# Fitting a nanobody to a bacterial glutaredoxin

How can a binder cover exposed hydrophobic side chains while satisfying the charged groups around them? That is the problem at this site on a bacterial glutaredoxin, where strands bearing isoleucine, leucine and tryptophan lie beside acidic and basic residues. All structures and changes in binding described here come from computation, and no measurement has confirmed them.

Target sequence: MKIRFYTKKGCHLCDKTERYLLYLIRNSSVEVYKTDIESDSEALDRYHDMIPVIEFPDGKILWGRITGEEIERALSSYKSISPTKDRGLPM

Starting nanobody: EVQLVESGGGLVQAGGSLGLSCSASGLPVSILLMGWYRQAPGKQREFVARISKRGKTAYADTVKGRFTISRDNAKNTVYLQMNSLKPEDTAVYYCSSIDDHNDNYWGQGTLVTVSS

The predicted pose of the binder on its target:
């Protein structure tokens, strides 16, 4: 599954959100396609006051102050990335 | 739980106009991020328009100047006025909403067919 992450340089909230997203998907087949909105005029028009934005292939978005729980809940709705109970334990 | 029902789709000739409505229940549209998406056969769903809680709007480049999103909080309804319609606007139009918990809601869609 490919998801899009909309951000810009100097967005500390975006950087924090990206780190948690990448952590949650680190052992999955999910791919993240990152867009700097200041280099893409259509993305800027669409999301400039909403970043960070996580956009899923079906049009679902998470935006703004995105919590880890919100990311986990959204990822859980897609079968290929369902979390396991023991995922975070050292093996 | 938010429920969204679109209406107003139909067959229209190129150059014509059509108004879509999205009736919401479960939460006030005044506290939701409301929008319209569309999906043509064989294509991915694409963004059309959005209206924020404070009434700020955004549009896809392909519809700017032709489409207008608006909101009536008293009727709990969002509208999409489509003018100067083109065959390329033929699609199923979906109402969308996003609440304060980033939960996304979708309607069942309403079909718009633009003939030339």
């Amino acid at each position: 599954m490919k998801i899009r992450f909309y951000t810009k340089k100097g967005c500390h909230l975006c950087d924090k959100t990206e780190r948690y997203l990448l952590y949650l998907i680190r052992n999955s087949s999910v791919e993240v396609y990152k867009t700097d909105i200041e280099s893409d005029s259509e993305a800027l028009d669409r999301y400039h006051d909403m970043i960070p934005v996580i956009e899923f292939p079906d049009g679902k978005i998470l935006w703004g102050r995105i919590t880890g729980e919100e990311i986990e809940r959204a990822l859980s709705s897609y079968k290929s990335i369902s979390p396991t109970k023991d995922r975070g334990l050292p093996m | 739980e938010v429920q969204l029902v679109e209406s107003g789709g139909g067959l229209v000739q190129a150059g014509g106009s059509l108004g879509l409505s999205c009736s919401a229940s479960g939460l006030p549209v005044s506290i939701l991020l409301m929008g319209w998406y569309r999906q043509a056969p064989g294509k991915q769903r694409e963004f059309v328009a959005r209206i924020s809680k404070r009434g700020k709007t955004a549009y896809a480049d392909t519809v700017k100047g032709r489409f207008t999103i608006s909101r009536d909080n008293a009727k709990n309804t969002v509208y999409l006025q489509m003018n100067s319609l083109k065959p390329e606007d033929t699609a199923v139009y979906y109402c969308s909403s996003i609440d304060d918990h980033n939960d996304n809601y979708w309607g069942q869609g309403t079909l718009v067919t633009v003939s030339s």

Residues are numbered sequentially along each chain, not by an antibody convention. Each variant is compared with the reference, the best design up to that point.

## 1. D103N

What happens when Asp103 in the binder's CDR3 loses its charge?

D103N is predicted to be helpful and becomes the reference. The salt bridge to the target's Arg73 gives way to a hydrogen bond. A full charge seems unnecessary here, perhaps because a neutral amide costs less to withdraw from water.

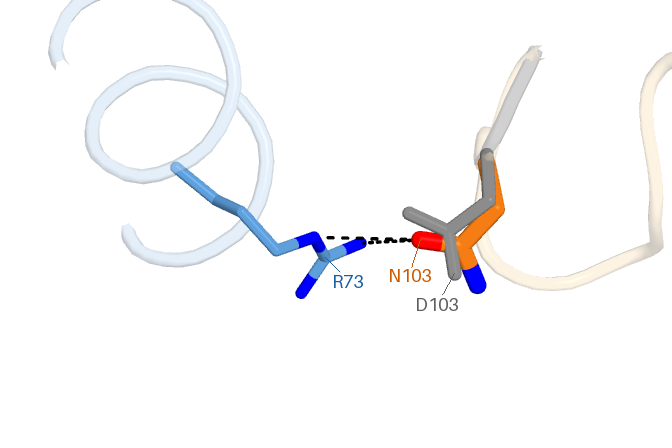
D103N is shown with Arg73, with the old side chain gray, the new one orange and target residues blue. Here and below, any dashes link polar atoms that lie close in one sampled model; some don't hold up in repeat predictions, and the text doesn't count them.

## 2. R50I

How does a hydrophobic isoleucine compare with Arg50 in CDR2?

Predicted binding is reduced with R50I. Arginine hydrogen-bonds to the backbone of the target's Arg46 and lies against Tyr47 and Met50, whereas isoleucine keeps only Met50. New hydrogen bonds from the binder's Tyr37 and Lys56 apparently cannot make up for the shorter, nonpolar side chain.

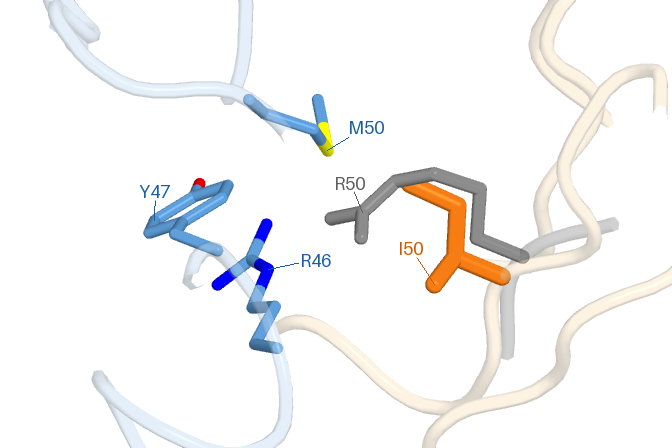
R50I is shown with the target's Arg46, Tyr47 and Met50.

## 3. N102D

What follows from exchanging the amide of CDR3's Asn102 for a carboxylate?

N102D brings a large predicted loss. Asparagine rests against the target's Leu62 and Glu70 and hydrogen-bonds to Glu70 and the Trp63 backbone. The variant cannot be placed reliably on the target. A likely cause is that aspartate lacks a side-chain donor and would repel Glu70.

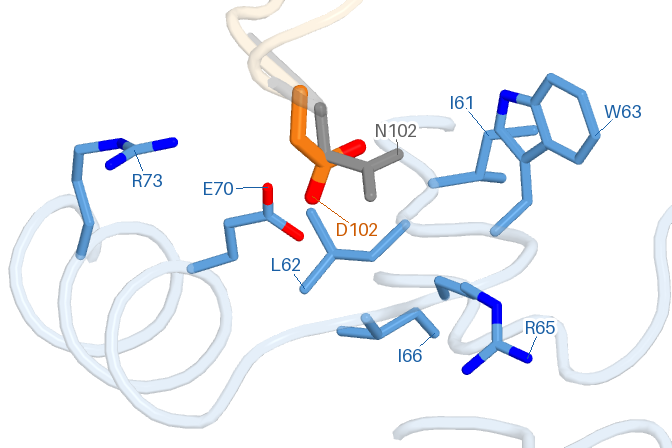
N102D is overlaid on the reference pose, near target residues including Leu62, Trp63 and Glu70.

## 4. I98L

What is the effect of replacing Ile98 in CDR3 with its isomer?

I98L is predicted to be very harmful. Leucine still meets the target's Ile61 and Trp63, but the binder's Asn104 loses its hydrogen bond to the Ile61 backbone, and Trp106 leaves the target's Gly59. Moving the branch outward may unsettle the fit along this strand, despite a new salt bridge from the binder's Arg45 to the target's Asp58.

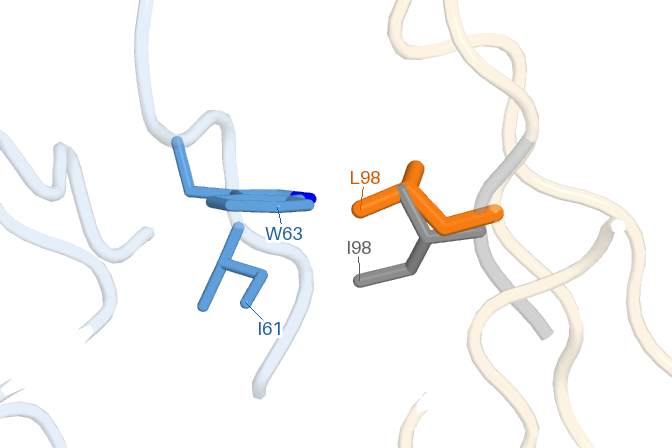
I98L is shown with the target's Ile61 and Trp63.

## 5. L33Y

How does tyrosine fare in place of Leu33 in CDR1?

Predicted binding falls sharply with L33Y. Tyrosine keeps leucine's contacts with the target's Met50 and Trp63 and adds a hydrogen bond to Asp49. However, the binder's Arg50 parts from the target's Tyr47, and the backbone of its His101 from Arg73, suggesting that the ring displaces its neighbors.

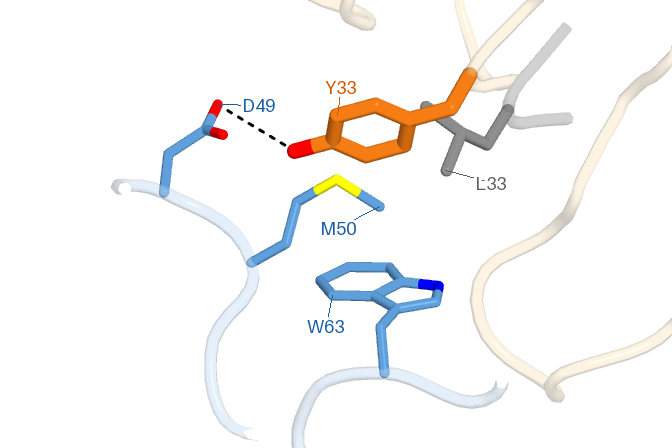
L33Y is shown with the target's Asp49, Met50 and Trp63.

## 6. I98T

What does a smaller, polar side chain do at binder position 98?

I98T gives a predicted loss. Threonine only grazes the target's Ile61 and Trp63, which isoleucine covers. It shares isoleucine's branching at the beta carbon, but its hydroxyl is probably a poor partner for this hydrophobic patch.

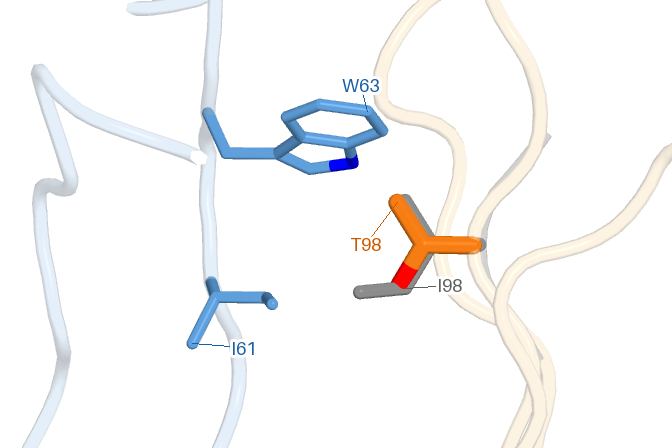
I98T is shown with the target's Ile61 and Trp63.

## 7. N104Y

What changes when Asn104 in CDR3 becomes aromatic?

N104Y is predicted to be strongly harmful. Like asparagine, tyrosine lies against the target's Lys60 and hydrogen-bonds to the Ile61 backbone. The differences are elsewhere: the binder's Trp106 moves from the target's Gly59 to Lys60, and Arg50 loses the target's Tyr47. The added bulk may alter how the nanobody sits.

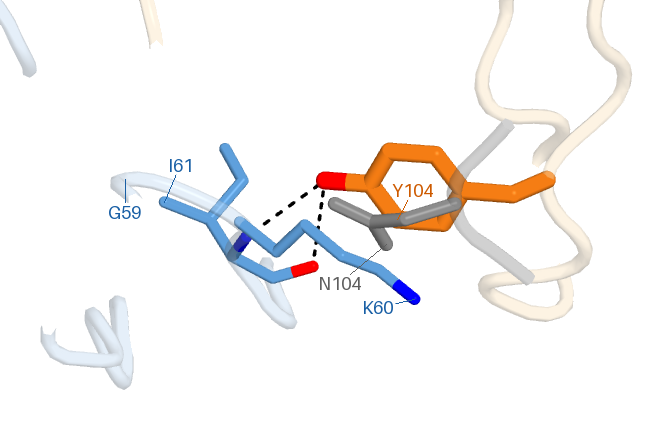
N104Y is shown with the target's Gly59, Lys60 and Ile61.

## 8. A58F

How does the design respond to phenylalanine at Ala58 in CDR2?

Predicted binding is greatly reduced with A58F. Alanine brushes the target's Asp45 and Arg46, and the ring extends this faint contact to His48 and Asp49. A hydrophobic group may be ill suited to such polar surroundings, but the contacts do not explain so large an effect.

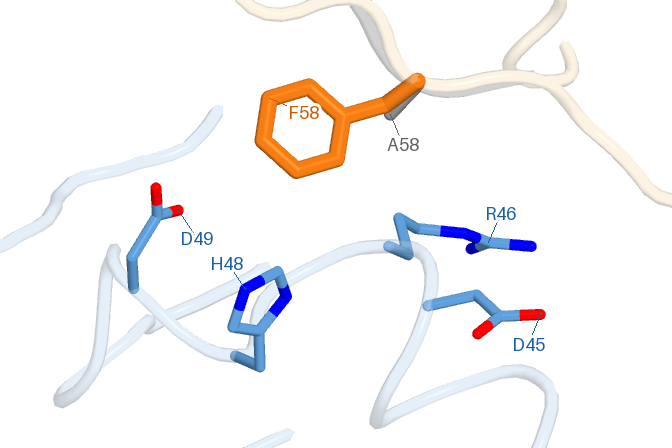
A58F is shown with the target's Asp45, Arg46, His48 and Asp49.

## 9. R50K

How do lysine and arginine compare at binder position 50?

R50K produces a large predicted loss. Lysine keeps the hydrogen bond to the target's Arg46 backbone and the Met50 contact, and adds a salt bridge to Asp49, but leaves Tyr47. The binder's Leu33 also loses the target's Trp63, and His101 loses Arg73. Positive charge alone seems insufficient, so arginine's reach and flat guanidinium group may matter.

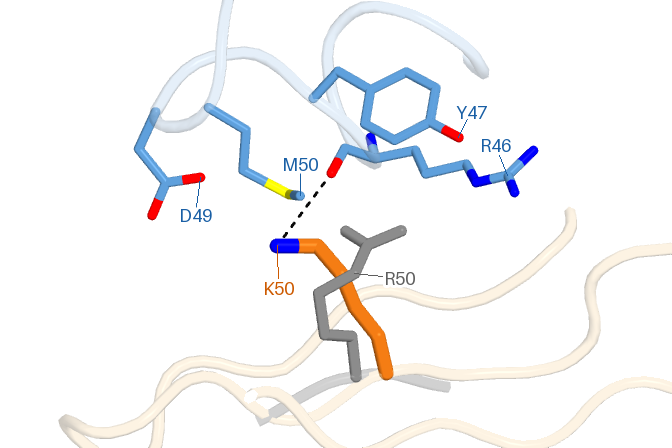
R50K is shown with the target's Arg46, Tyr47, Asp49 and Met50.

## 10. N103G

What happens if binder position 103 has no side chain?

N103G is predicted to be very harmful. Glycine removes the amide that hydrogen-bonds to the target's Arg73, and no dependable binding geometry emerges. It may also loosen CDR3 beside Asn102, a cost that cannot be separated from the missing bond.

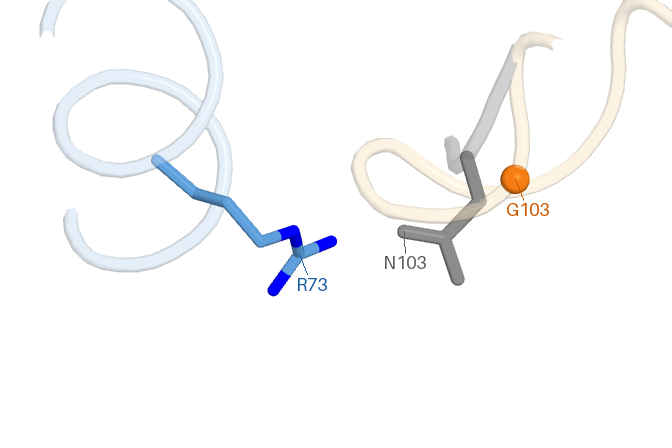
N103G is overlaid on the reference pose, beside the target's Arg73.

## 11. R50W

What does tryptophan offer in place of the binder's Arg50?

With R50W, predicted binding is reduced. Tryptophan preserves the hydrogen bond to the target's Arg46 backbone and rests on Arg46 and Met50. The Tyr47 contact disappears, as does the bond from the binder's Lys56 to the target's His48. Isoleucine, lysine and tryptophan all miss Tyr47, which suggests that arginine's shape suits this spot.

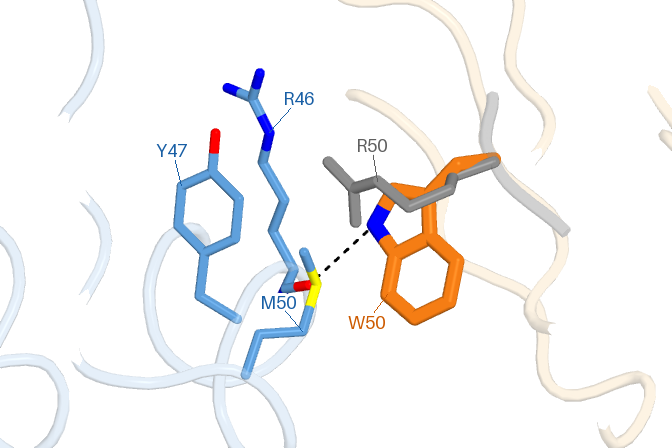
R50W is shown with the target's Arg46, Tyr47 and Met50.

## 12. I98V

What results from trimming one carbon from the binder's Ile98?

I98V yields a predicted gain and joins D103N in the reference. Valine stays against the target's Ile61 but gives up Trp63, and the binder's Lys56 loses its bond to the target's His48. These losses do not explain the gain. Taken with leucine and threonine, the result suggests a preference for a compact, nonpolar, beta-branched side chain.

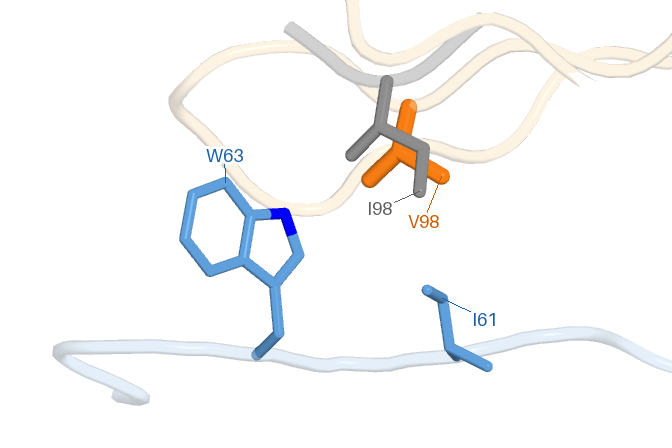
I98V is shown with the target's Ile61 and Trp63.

## 13. N104Y

How does tyrosine at binder position 104 behave now that Val98 is present?

N104Y again causes a large predicted loss. Its own contacts with the target's Lys60 and Ile61 persist, but the nanobody shifts. The binder's Val98 leaves Ile61, Trp106 leaves Gly59, and Arg50 loses its bond to the target's Arg46 backbone. The ring appears hard to accommodate in either background.

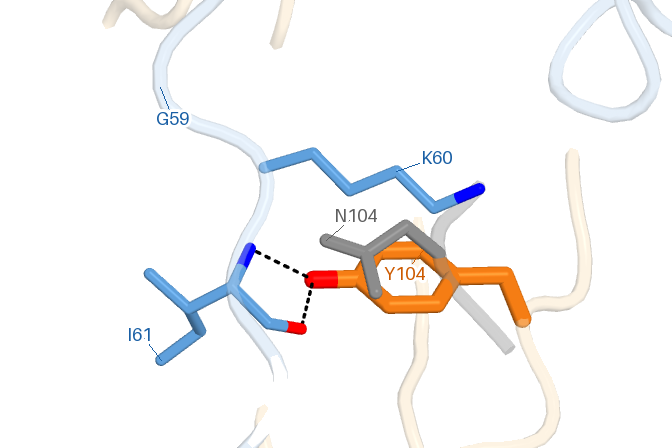
N104Y is shown with the target's Gly59, Lys60 and Ile61.

## 14. L33I

What is the effect of beta branching at Leu33 in CDR1?

L33I is predicted to be harmful. Both isomers contact the target's Trp63, and the binder's Lys56 even regains its bond to the target's His48. The contacts offer no clear explanation, though leucine may simply fit better.

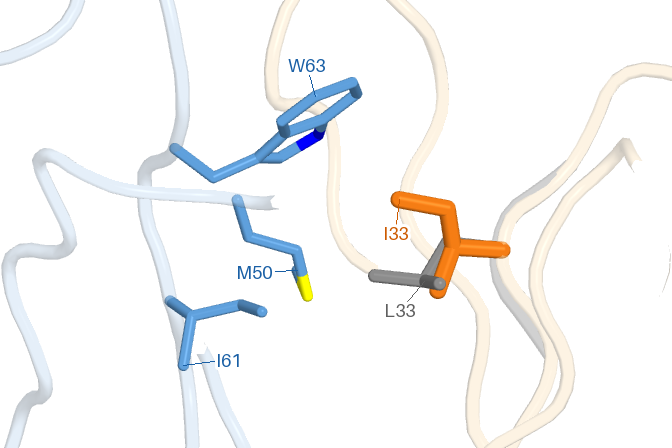
L33I is shown with the target's Met50, Ile61 and Trp63.

## 15. R54K

What happens when Arg54 in CDR2 becomes lysine?

Predicted binding is essentially unchanged with R54K, so the reference keeps arginine. Neither side chain makes lasting contact with the target, which probably explains the tolerance.

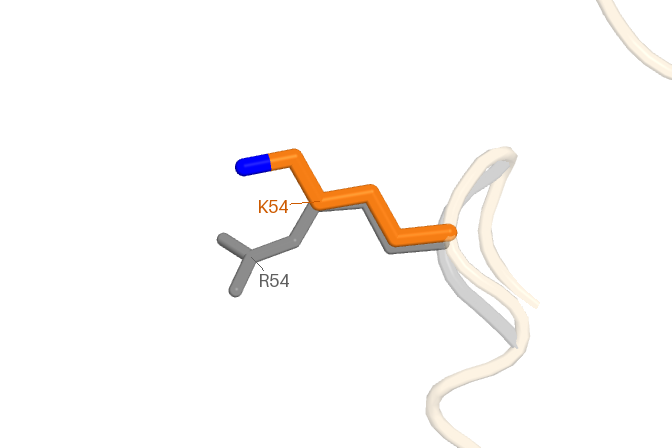
R54K is shown with no target residue close enough to draw.

## 16. D100K

What does reversing the charge of Asp100 in CDR3 do?

D100K is predicted to be harmless but offers no clear gain, and it is not kept. Aspartate has no persistent target partner, and lysine only skims the target's Glu70. The opposite charges presumably meet too loosely to matter.

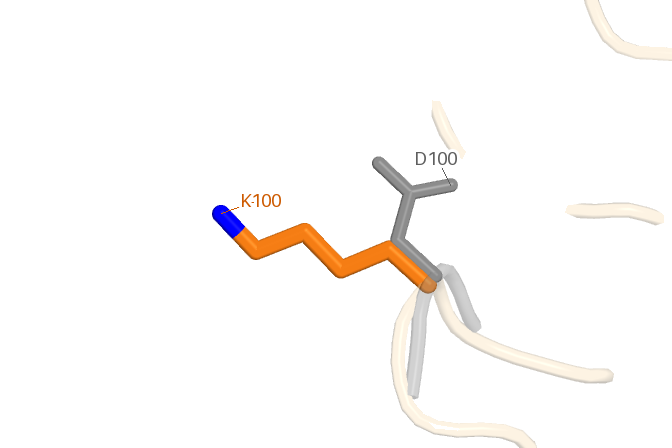
D100K is shown with no target residue close enough to draw.

## 17. N102Y

How does tyrosine compare with the binder's Asn102?

N102Y leads to a large predicted loss. As with aspartate, the variant has no reliable placement on the target. The ring is probably too large to reproduce asparagine's fit against the target's Leu62 and its hydrogen bonds to Glu70 and the Trp63 backbone.

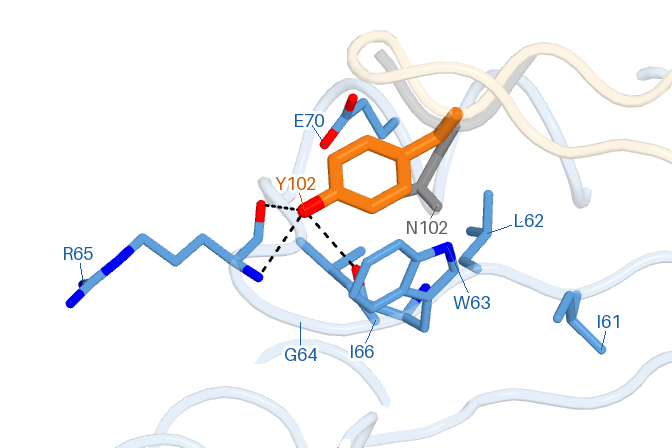
N102Y is overlaid on the reference pose, near target residues including Leu62, Trp63 and Glu70.

## The resulting design

The best design is I98V/D103N, which has a confidently modelled interface and improved predicted binding over the start.

Final nanobody: EVQLVESGGGLVQAGGSLGLSCSASGLPVSILLMGWYRQAPGKQREFVARISKRGKTAYADTVKGRFTISRDNAKNTVYLQMNSLKPEDTAVYYCSSVDDHNNNYWGQGTLVTVSS

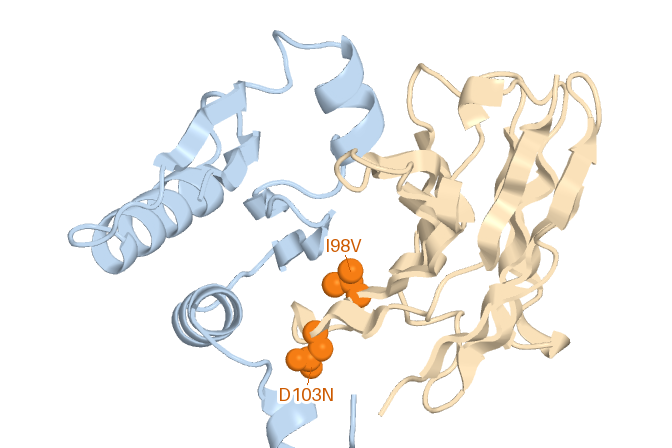
The final complex shows the target in pale blue and the binder in pale orange, with the I98V/D103N side chains as orange spheres.

## What this target wants from a binder

The predictions favor a CDR3 that fits closely along the target's strand from Gly59 to Trp63. That means a small, nonpolar valine at binder position 98 against Ile61, and asparagines at 102 and 104 that hydrogen-bond to the strand's backbone, with Asn102 also engaging Glu70. Asparagine is also preferred at 103, although its bond to the target's Arg73 is not evident in the final model, where the binder's His101 backbone holds that residue.

Outside CDR3, the predictions favor Leu33 against the target's Trp63, and Arg50 reaching the target's Met50 and Arg46 backbone. Further support comes from binder positions that were never varied: Lys56 and Lys64 pair with the target's Asp49 and Asp45, Phe47 meets Arg46, and Tyr37 and Trp106 cover Gly59. Binder positions 54 and 100 tolerate the substitutions tried.

The predictions argue against aromatic rings at binder positions 33, 50, 58, 102 and 104, aspartate at 102, glycine at 103, leucine or threonine at 98, isoleucine at 33 or 50, and lysine at 50. At this site, preserving the overall fit appears to count for more than adding bulk or an extra salt bridge.